# Mutating a nanobody against FliG

The target is the flagellar motor switch protein FliG from Bacillaceae, possibly a single domain of it.

Target sequence: MKIFLCGSNQLSTFDRAEIKSFLHEYAHKHEIHILCYKTIESEVLRFFVENEHLASHLFIYTIQPLHTFTEEFQKVVSFLYEQGAYIRSFDHENAAIYRSIYVSFVKQIVEDMDLVICFYNGDKHTAIIPIDIAKEIQKDAIIYDLPGTQATKANETFEQKLRM

Starting nanobody, numbered sequentially: QVQLQESGGGLVQAGGSLRLSCAASGSILSIFLMGWYRQAPGKEREQVAGIFSGGRAAYADSVKGRFTISRDNDTVYLQMNSLKPEDTAVYYCAAYAESDDDEESYRRYWGQGTQVTVSS

Structure prediction before any mutation:
């Protein structure tokens, strides 16, 4: 299947372990598509660097040209490309990425997908925008609850009470 | 080919419970994901719940805390508690599965649907 992965960009240790466990179980038999813009991409890229024999299952998208990213990001992506990963840049020239631009590129990617999975810990509603897009264009979409969601909410409620 | 057999639909009063089941059969090599979709009259089909082969479950926000999905081999169950009139729909079982008679790695299969009606 062609699976688009997205989700929360503020990940706990437990959240990262859950994403890693998912990739260990499923990446071998599927295409893993990620848009490298304020989502789970750090954890996904780390997984494939550590498991480079799976790189041909990885499809990497960037909104802006690859050369605008940090030197470290470019090295990681180049390594994965050499191991068989796919890279597509939309080469968007504007330094600012407005929500409408983000939505446009996500829609282009999701149009070709079989399934959208959002790894979500309840942090920000913007993390589930790809789920809303998938529903709009009648693509299957699933929110995958991350384990840090419940612990984070409980800790914040307790800490909030103490701050007052 | 993979066949999905649904059961457990019916009429129930608001606040009541129903349990849906779906058994997958046929030439099954593996099932990646099984779950439930629903379609109310005049509305688009929406995901309700799904369960991966590893046992991790996922839910639509509208049913979280009320519905529980579980899996026993190639059979999936949906326990629906605290039912509301808004839950009235045809519920479809779906499976993303690999079959030994399919040249593609995975394909989505659909059940026939079962009616759930929640009266106020």
């Amino acid at each position: 299947m062609k699976i688009f992965l997205c989700g929360s960009n503020q990940l706990s240790t437990f959240d990262r372990a859950e994403i890693k466990s998912f990739l260990h179980e499923y990446a071998h038999k599927h295409e893993i598509h990620i848009l490298c813009y304020k989502t789970i991409e750090s954890e996904v890229l780390r997984f494939f660097v550590e498991n480079e024999h799976l790189a041909s299952h990885l499809f990497i998208y960037t909104i802006q040209p690859l050369h605008t990213f940090t030197e470290e990001f470019q090295k990681v992506v180049s390594f994965l490309y050499e191991q068989g990963a796919y890279i597509r840049s939309f080469d968007h020239e504007n330094a600012a990425i407005y929500r409408s631009i983000y939505v446009s590129f996500v829609k282009q990617i999701v149009e070709d997908m079989d399934l959208v999975i959002c790894f979500y810990n309840g942090d920000k509603h913007t993390a589930i925008i790809p789920i809303d897009i998938a529903k709009e264009i009648q693509k299957d979409a699933i929110i995958y609850d991350l384990p840090g969601t419940q612990a984070t909410k409980a800790n914040e409620t307790f800490e909030q009470k103490l701050r007052m | 080919q993979v066949q999905l057999q649904e059961s457990g639909g019916g009429l129930v009063q608001a606040g009541g419970s129903l349990r849906l089941s779906c058994a997958a059969s046929g030439s099954i090599l593996s099932i990646f994901l099984m779950g439930w979709y629903r379609q109310a009259p005049g509305k688009e089909r929406e995901q309700v719940a799904g369960i991966f082969s590893g046992g991790r479950a996922a839910y639509a926000d509208s049913v979280k805390g009320r519905f529980t999905i579980s899996r026993d081999n190639d059979t999936v169950y949906l326990q629906m508690n605290s039912l509301k009139p808004e839950d009235t729909a045809v519920y479809y079982c779906a499976a993303y599965a690999e079959s030994d008679d399919d040249e593609e790695s995975y394909r989505r299969y659909w059940g026939q649907g079962t009616q759930v009606t929640v009266s106020s």

Every structure and binding effect described here is computed rather than measured.

## Candidate 1

The binder mutations Arg56→Tyr/Tyr59→Lys, both in CDR2, decrease predicted affinity. Neither this candidate nor the starting design can be placed reliably on FliG, so contacts offer no explanation. The start remains the incumbent, the best design so far and the basis for the next candidate.

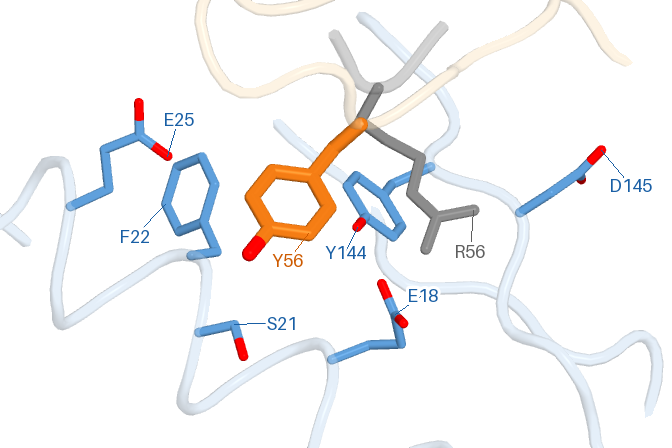
Arg56→Tyr, with the old side chain gray, the new one orange, and target residues including Glu18, Phe22 and Tyr144 blue. Dashes in these pictures mark polar contacts in a single prediction; some don't hold up in repeat predictions, and the text doesn't count them.

## Candidate 2

With Ser30→Gly/Phe32→Trp/Tyr96→Phe, predicted affinity decreases. CDR1 gains flexibility and a larger ring while CDR3 loses a hydroxyl, but the binding mode stays uncertain and the mutations are dropped.

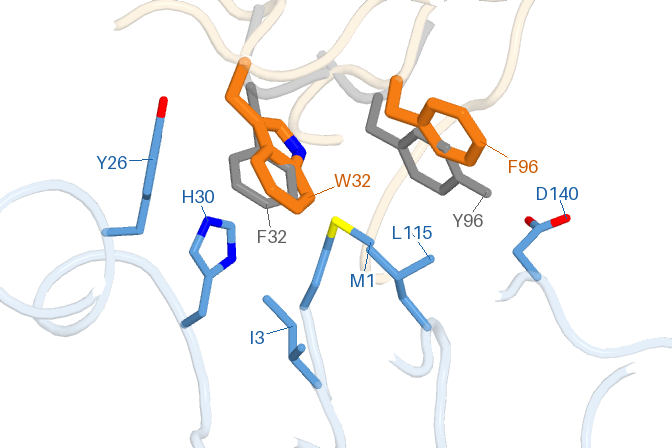
Phe32→Trp/Tyr96→Phe with target Met1, Tyr26, Leu115 and Asp140.

## Candidate 3

Ala58→Tyr/Asp100→Ser/Tyr106→Trp increases predicted affinity, and a well-defined complex emerges. In CDR2, Tyr58 rests against target Ile142. In CDR3, Trp106 meets target Met1, Lys29 and His30, while Ser100 makes no lasting contact. The larger aromatic surfaces plausibly help anchor the binder, though no mutation can be credited alone. This becomes the incumbent.

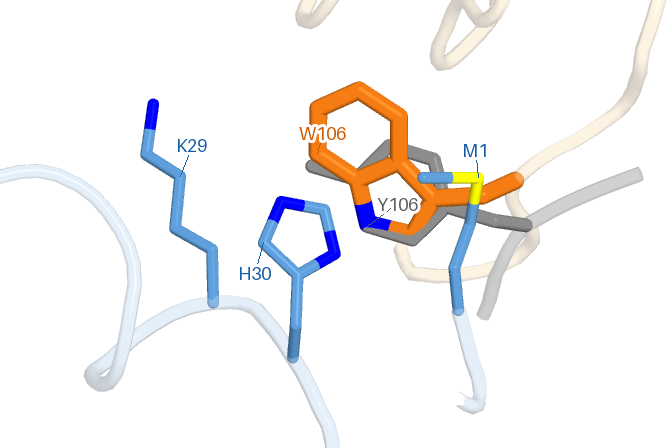
Tyr106→Trp with target Met1, Lys29 and His30.

## Candidate 4

After Phe52→Lys/Arg56→Lys/Arg108→Met, predicted affinity decreases sharply and the placement becomes unreliable. In the incumbent's CDR2, Phe52 lies among target Phe22, Tyr26, Ile117, Ile142 and Tyr144, a hydrophobic patch where burying a charge is probably costly. The mutations also replace binder Arg56 and Arg108, which form salt bridges to target Glu18 and Asp140, respectively.

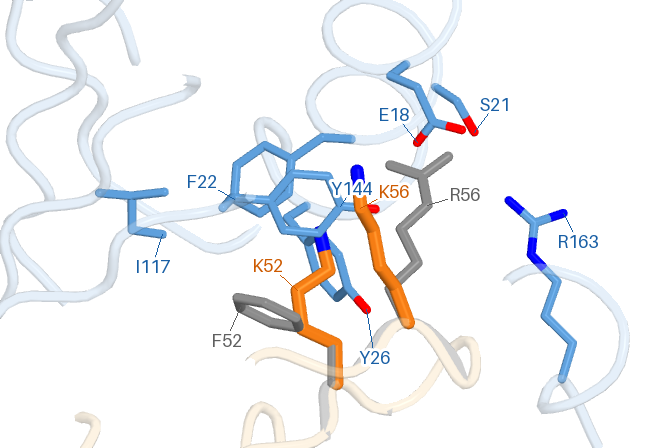
Phe52→Lys/Arg56→Lys overlaid on the incumbent's pose, with target Glu18, Phe22, Tyr26 and Tyr144.

## Candidate 5

Leu33→Ile/Arg56→His/Glu103→Ser brings a large increase in predicted affinity. Binder position 56 gives up its salt bridge to target Glu18, but histidine hydrogen-bonds to target Ser21 and Tyr26 and nestles against Phe22, Glu25 and Tyr144. A compact polar ring seems suited to this partly aromatic, partly polar surface.

In CDR1, Ile33 presses on target Ile142, which leucine only grazes; Ser103 in CDR3 has no steady partner. Binder Gln47 and Tyr59 gain hydrogen bonds to target Ile143 and Asp145, while binder Tyr37, Ser53 and Tyr96 lose hydrogen bonds. All three mutations carry forward.

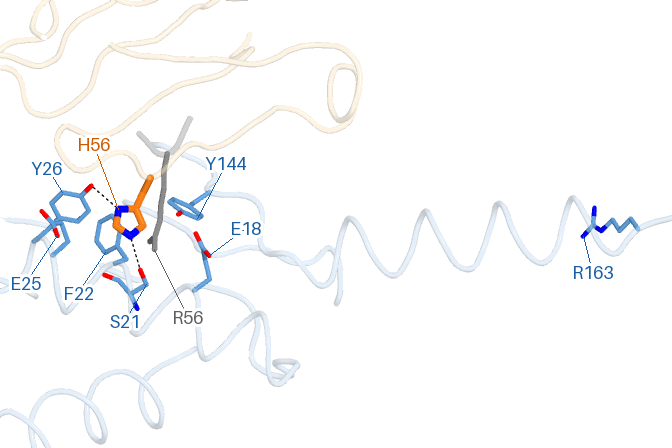
Arg56→His with target Glu18, Ser21, Tyr26 and Tyr144.

## Candidate 6

Ile33→Leu/His56→Arg/Arg108→Thr greatly decreases predicted affinity, leaving no dependable pose. The two reversions restore residues that allow a defined complex in candidate 3, so losing the salt bridge between binder Arg108 and target Asp140 may add to the cost of losing histidine.

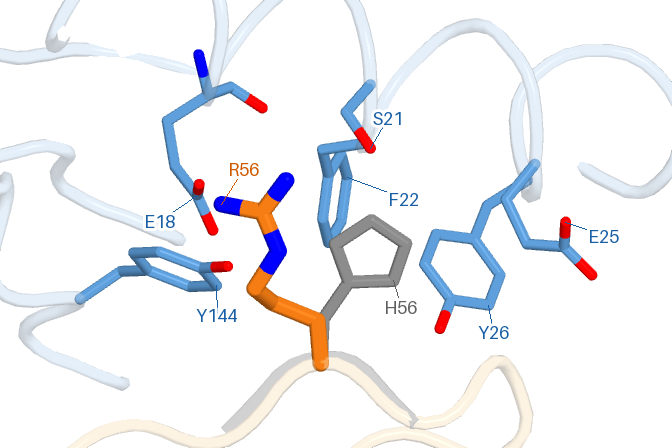
His56→Arg overlaid on the incumbent's pose, with target Ser21, Glu25 and Tyr26.

## Candidate 7

For Ile33→Phe/Ser53→Tyr/Tyr96→Phe, the decrease in predicted affinity is large, and the binder's position is again uncertain. The new rings at 33 and 53 may crowd target Ile142 and Tyr26. Binder Tyr96, which hydrogen-bonds to the backbone of target Asp114, also loses its hydroxyl, but these effects cannot be separated.

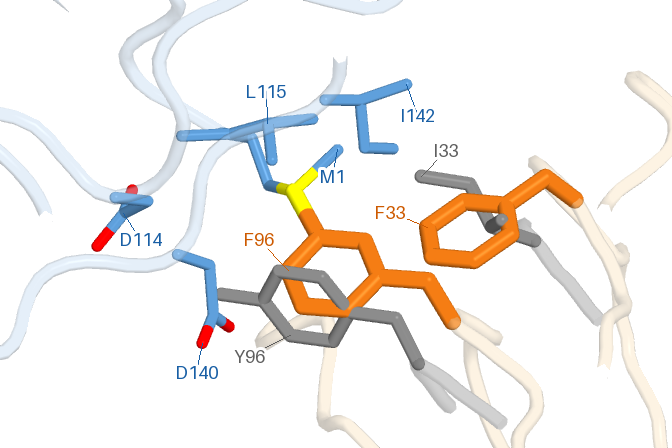
Ile33→Phe/Tyr96→Phe with target Asp114, Leu115 and Ile142.

## Candidate 8

Phe32→Glu/Phe52→Leu/Tyr96→His decreases predicted affinity steeply, and the binder shifts. Glu32 gains a salt bridge to target Lys29 but loses phenylalanine's contacts with target Ile3 and Leu115. Leu52 retains only target Tyr144, and His96 hydrogen-bonds to target Asp140 while leaving Asp114 and Leu115. The new polar interactions apparently cannot replace the lost hydrophobic packing.

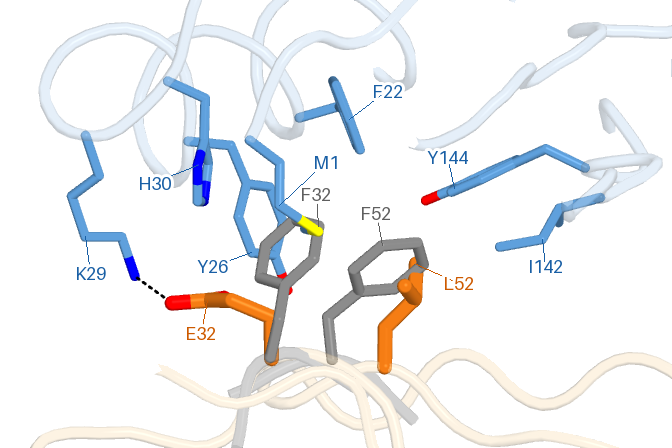
Phe32→Glu/Phe52→Leu with target Phe22, Tyr26, Lys29 and Tyr144.

## Candidate 9

With Tyr96→Leu/Glu98→Arg in CDR3, predicted affinity increases greatly. Leu96 keeps contact with target Met1 and Leu115 but gives up Asp114 and Asp140, including the backbone hydrogen bond. Target Ile142 now meets binder Phe52 instead of Ile33.

Neither residue at binder position 98 touches FliG consistently, so contacts alone do not explain the gain. Leucine may fit its nonpolar neighbors better, or the charge reversal may suit the site's acidic residues. This is the new incumbent.

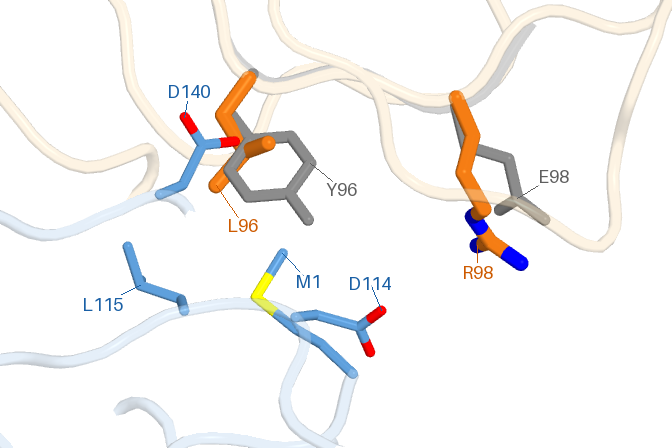
Tyr96→Leu/Glu98→Arg with target Met1, Asp114, Leu115 and Asp140.

## Candidate 10

Ser53→Ala/Tyr58→Phe/Arg108→Tyr decreases predicted affinity. Ala53 still grazes target Tyr26, and Phe58 preserves the packing against target Ile142 and Tyr144. Tyr108 touches target Asp140 but, being neutral, cannot form arginine's salt bridge. That loss is the most visible possible cause.

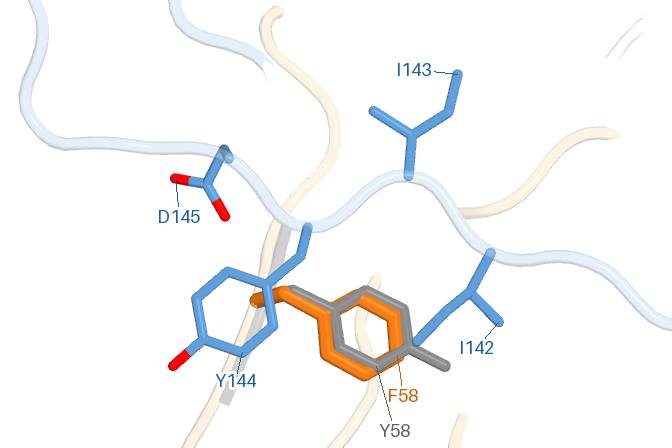
Tyr58→Phe with target Ile142 and Tyr144.

## Candidate 11

Phe32→Asp/Tyr58→Glu produces a large decrease in predicted affinity, with no trustworthy complex. In the incumbent, Phe32 covers target Met1, Ile3, Tyr26, His30 and Leu115, and Tyr58 covers target Ile142 and Tyr144. Carboxylates are costly to strip of water and probably gain little against these largely nonpolar surfaces.

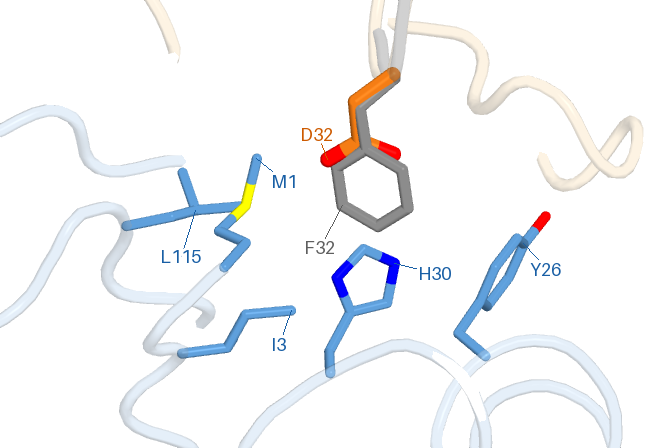
Phe32→Asp overlaid on the incumbent's pose, with target Met1, Ile3, Tyr26, His30 and Leu115.

## Candidate 12

Under Tyr59→Ser/Leu96→Ile/Arg108→Asp, predicted affinity decreases sharply. Asp108 puts a negative charge beside target Asp140, probably turning attraction into repulsion. Ile96, branched closer to the backbone, keeps target Met1 but loses Leu115. The binder shifts, which may explain why its residue 59 loses a backbone hydrogen bond to target Asp145.

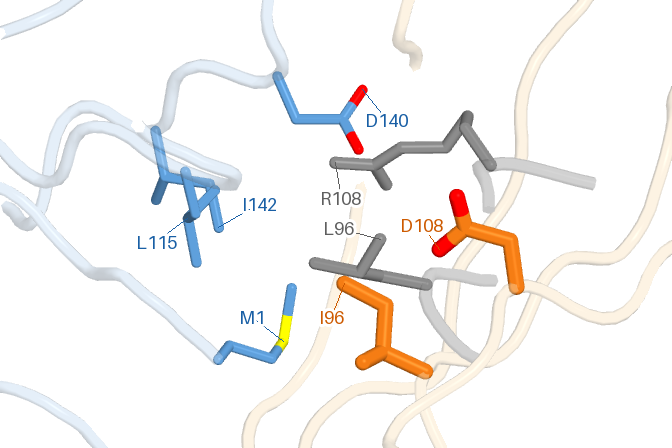
Leu96→Ile/Arg108→Asp with target Met1, Leu115 and Asp140.

## Candidate 13

Ser53→Tyr/Tyr58→Trp strongly decreases predicted affinity. The contacts do not show why: Tyr53 now lies against target Tyr26, and Trp58 still meets target Ile142 and Tyr144. Extra bulk may strain CDR2, a reading consistent with candidate 7, which also has Tyr53.

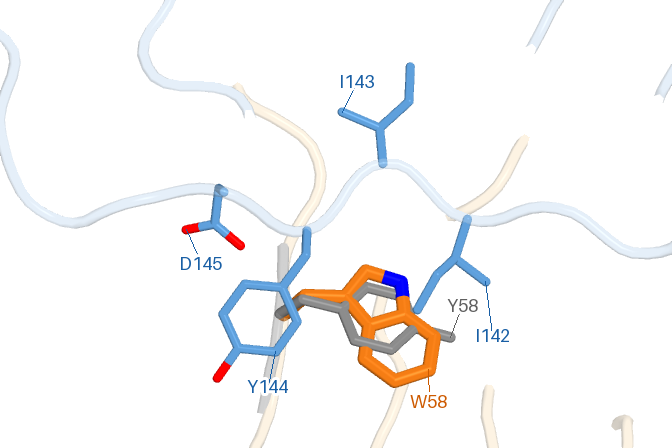
Tyr58→Trp with target Ile142 and Tyr144.

## Candidate 14

With His56→Arg/Ala57→Thr/Tyr58→Ala, predicted affinity decreases. Arg56 forms salt bridges to target Glu18 and Glu25 and still hydrogen-bonds to Ser21, but loses Tyr26. Ala58 is too short to replace tyrosine's packing, and Thr57, like alanine, only brushes target Tyr144 and Asp145. The added charge pairs seem not to repay the loss of the rings.

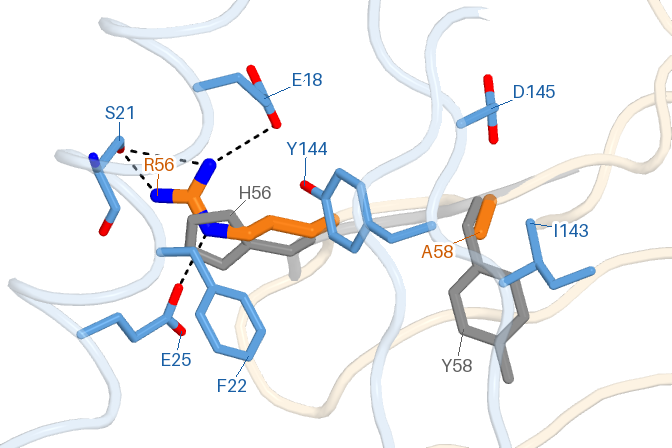
His56→Arg/Tyr58→Ala with target Glu18, Ser21, Glu25 and Tyr144.

## Candidate 15

His56→Arg/Tyr58→Ala greatly decreases predicted affinity. Arg56 again pairs with target Glu18 and Glu25 but has no hydrogen bond to Ser21 or Tyr26. Ala58 hardly reaches FliG, and binder Tyr59 loses its bond to target Asp145. Candidate 14 differs only by Thr57, which therefore appears to soften the loss, though its faint contacts do not reveal how.

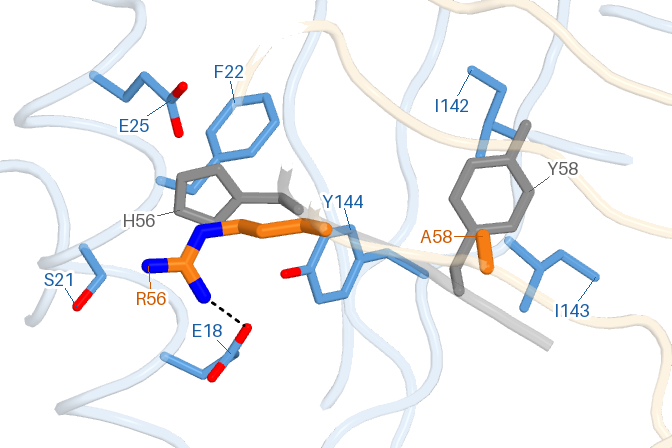
His56→Arg/Tyr58→Ala with target Glu18, Glu25, Ile142 and Tyr144.

## What the predictions favor

The best design is candidate 9, with predicted affinity far above the start and a confidently modelled interface. It carries Leu33→Ile/Arg56→His/Ala58→Tyr/Tyr96→Leu/Glu98→Arg/Asp100→Ser/Glu103→Ser/Tyr106→Trp.

Final sequence: QVQLQESGGGLVQAGGSLRLSCAASGSILSIFIMGWYRQAPGKEREQVAGIFSGGHAYYADSVKGRFTISRDNDTVYLQMNSLKPEDTAVYYCAALARSSDDSESWRRYWGQGTQVTVSS

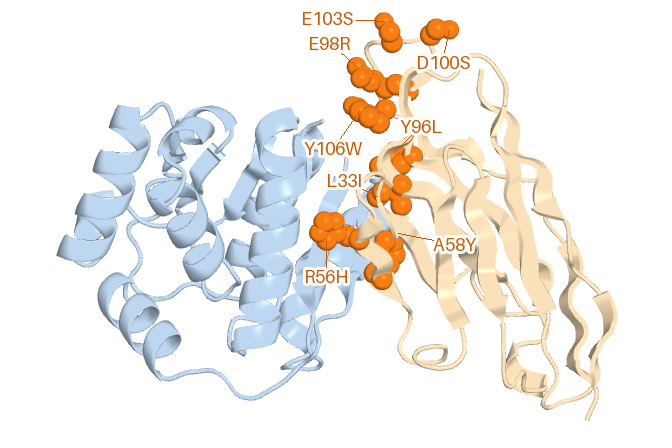
The final complex, with FliG pale blue, the binder pale orange and side chains that differ from the start as orange spheres.

The predictions favor a binder that covers FliG's hydrophobic surface with phenylalanines at 32 and 52 and tyrosine at 58, supported by Ile33, Leu96 and Trp106. Around that core, they favor histidine at 56, bonding to target Ser21 and Tyr26, and a positive charge at 108 opposite target Asp140. Binder Gln47 and Tyr59 add hydrogen bonds along a target strand, while framework Glu44 and Lys64 pair with target Lys135 and Asp145.

Because the mutations come in groups, individual preferences remain inferences. The predictions disfavor charges at binder positions 32, 52 and 58, bulky rings at 33 and 53, shrinking 52 or 58, replacing Arg108 with a neutral or acidic residue, and trading close packing for extra salt bridges.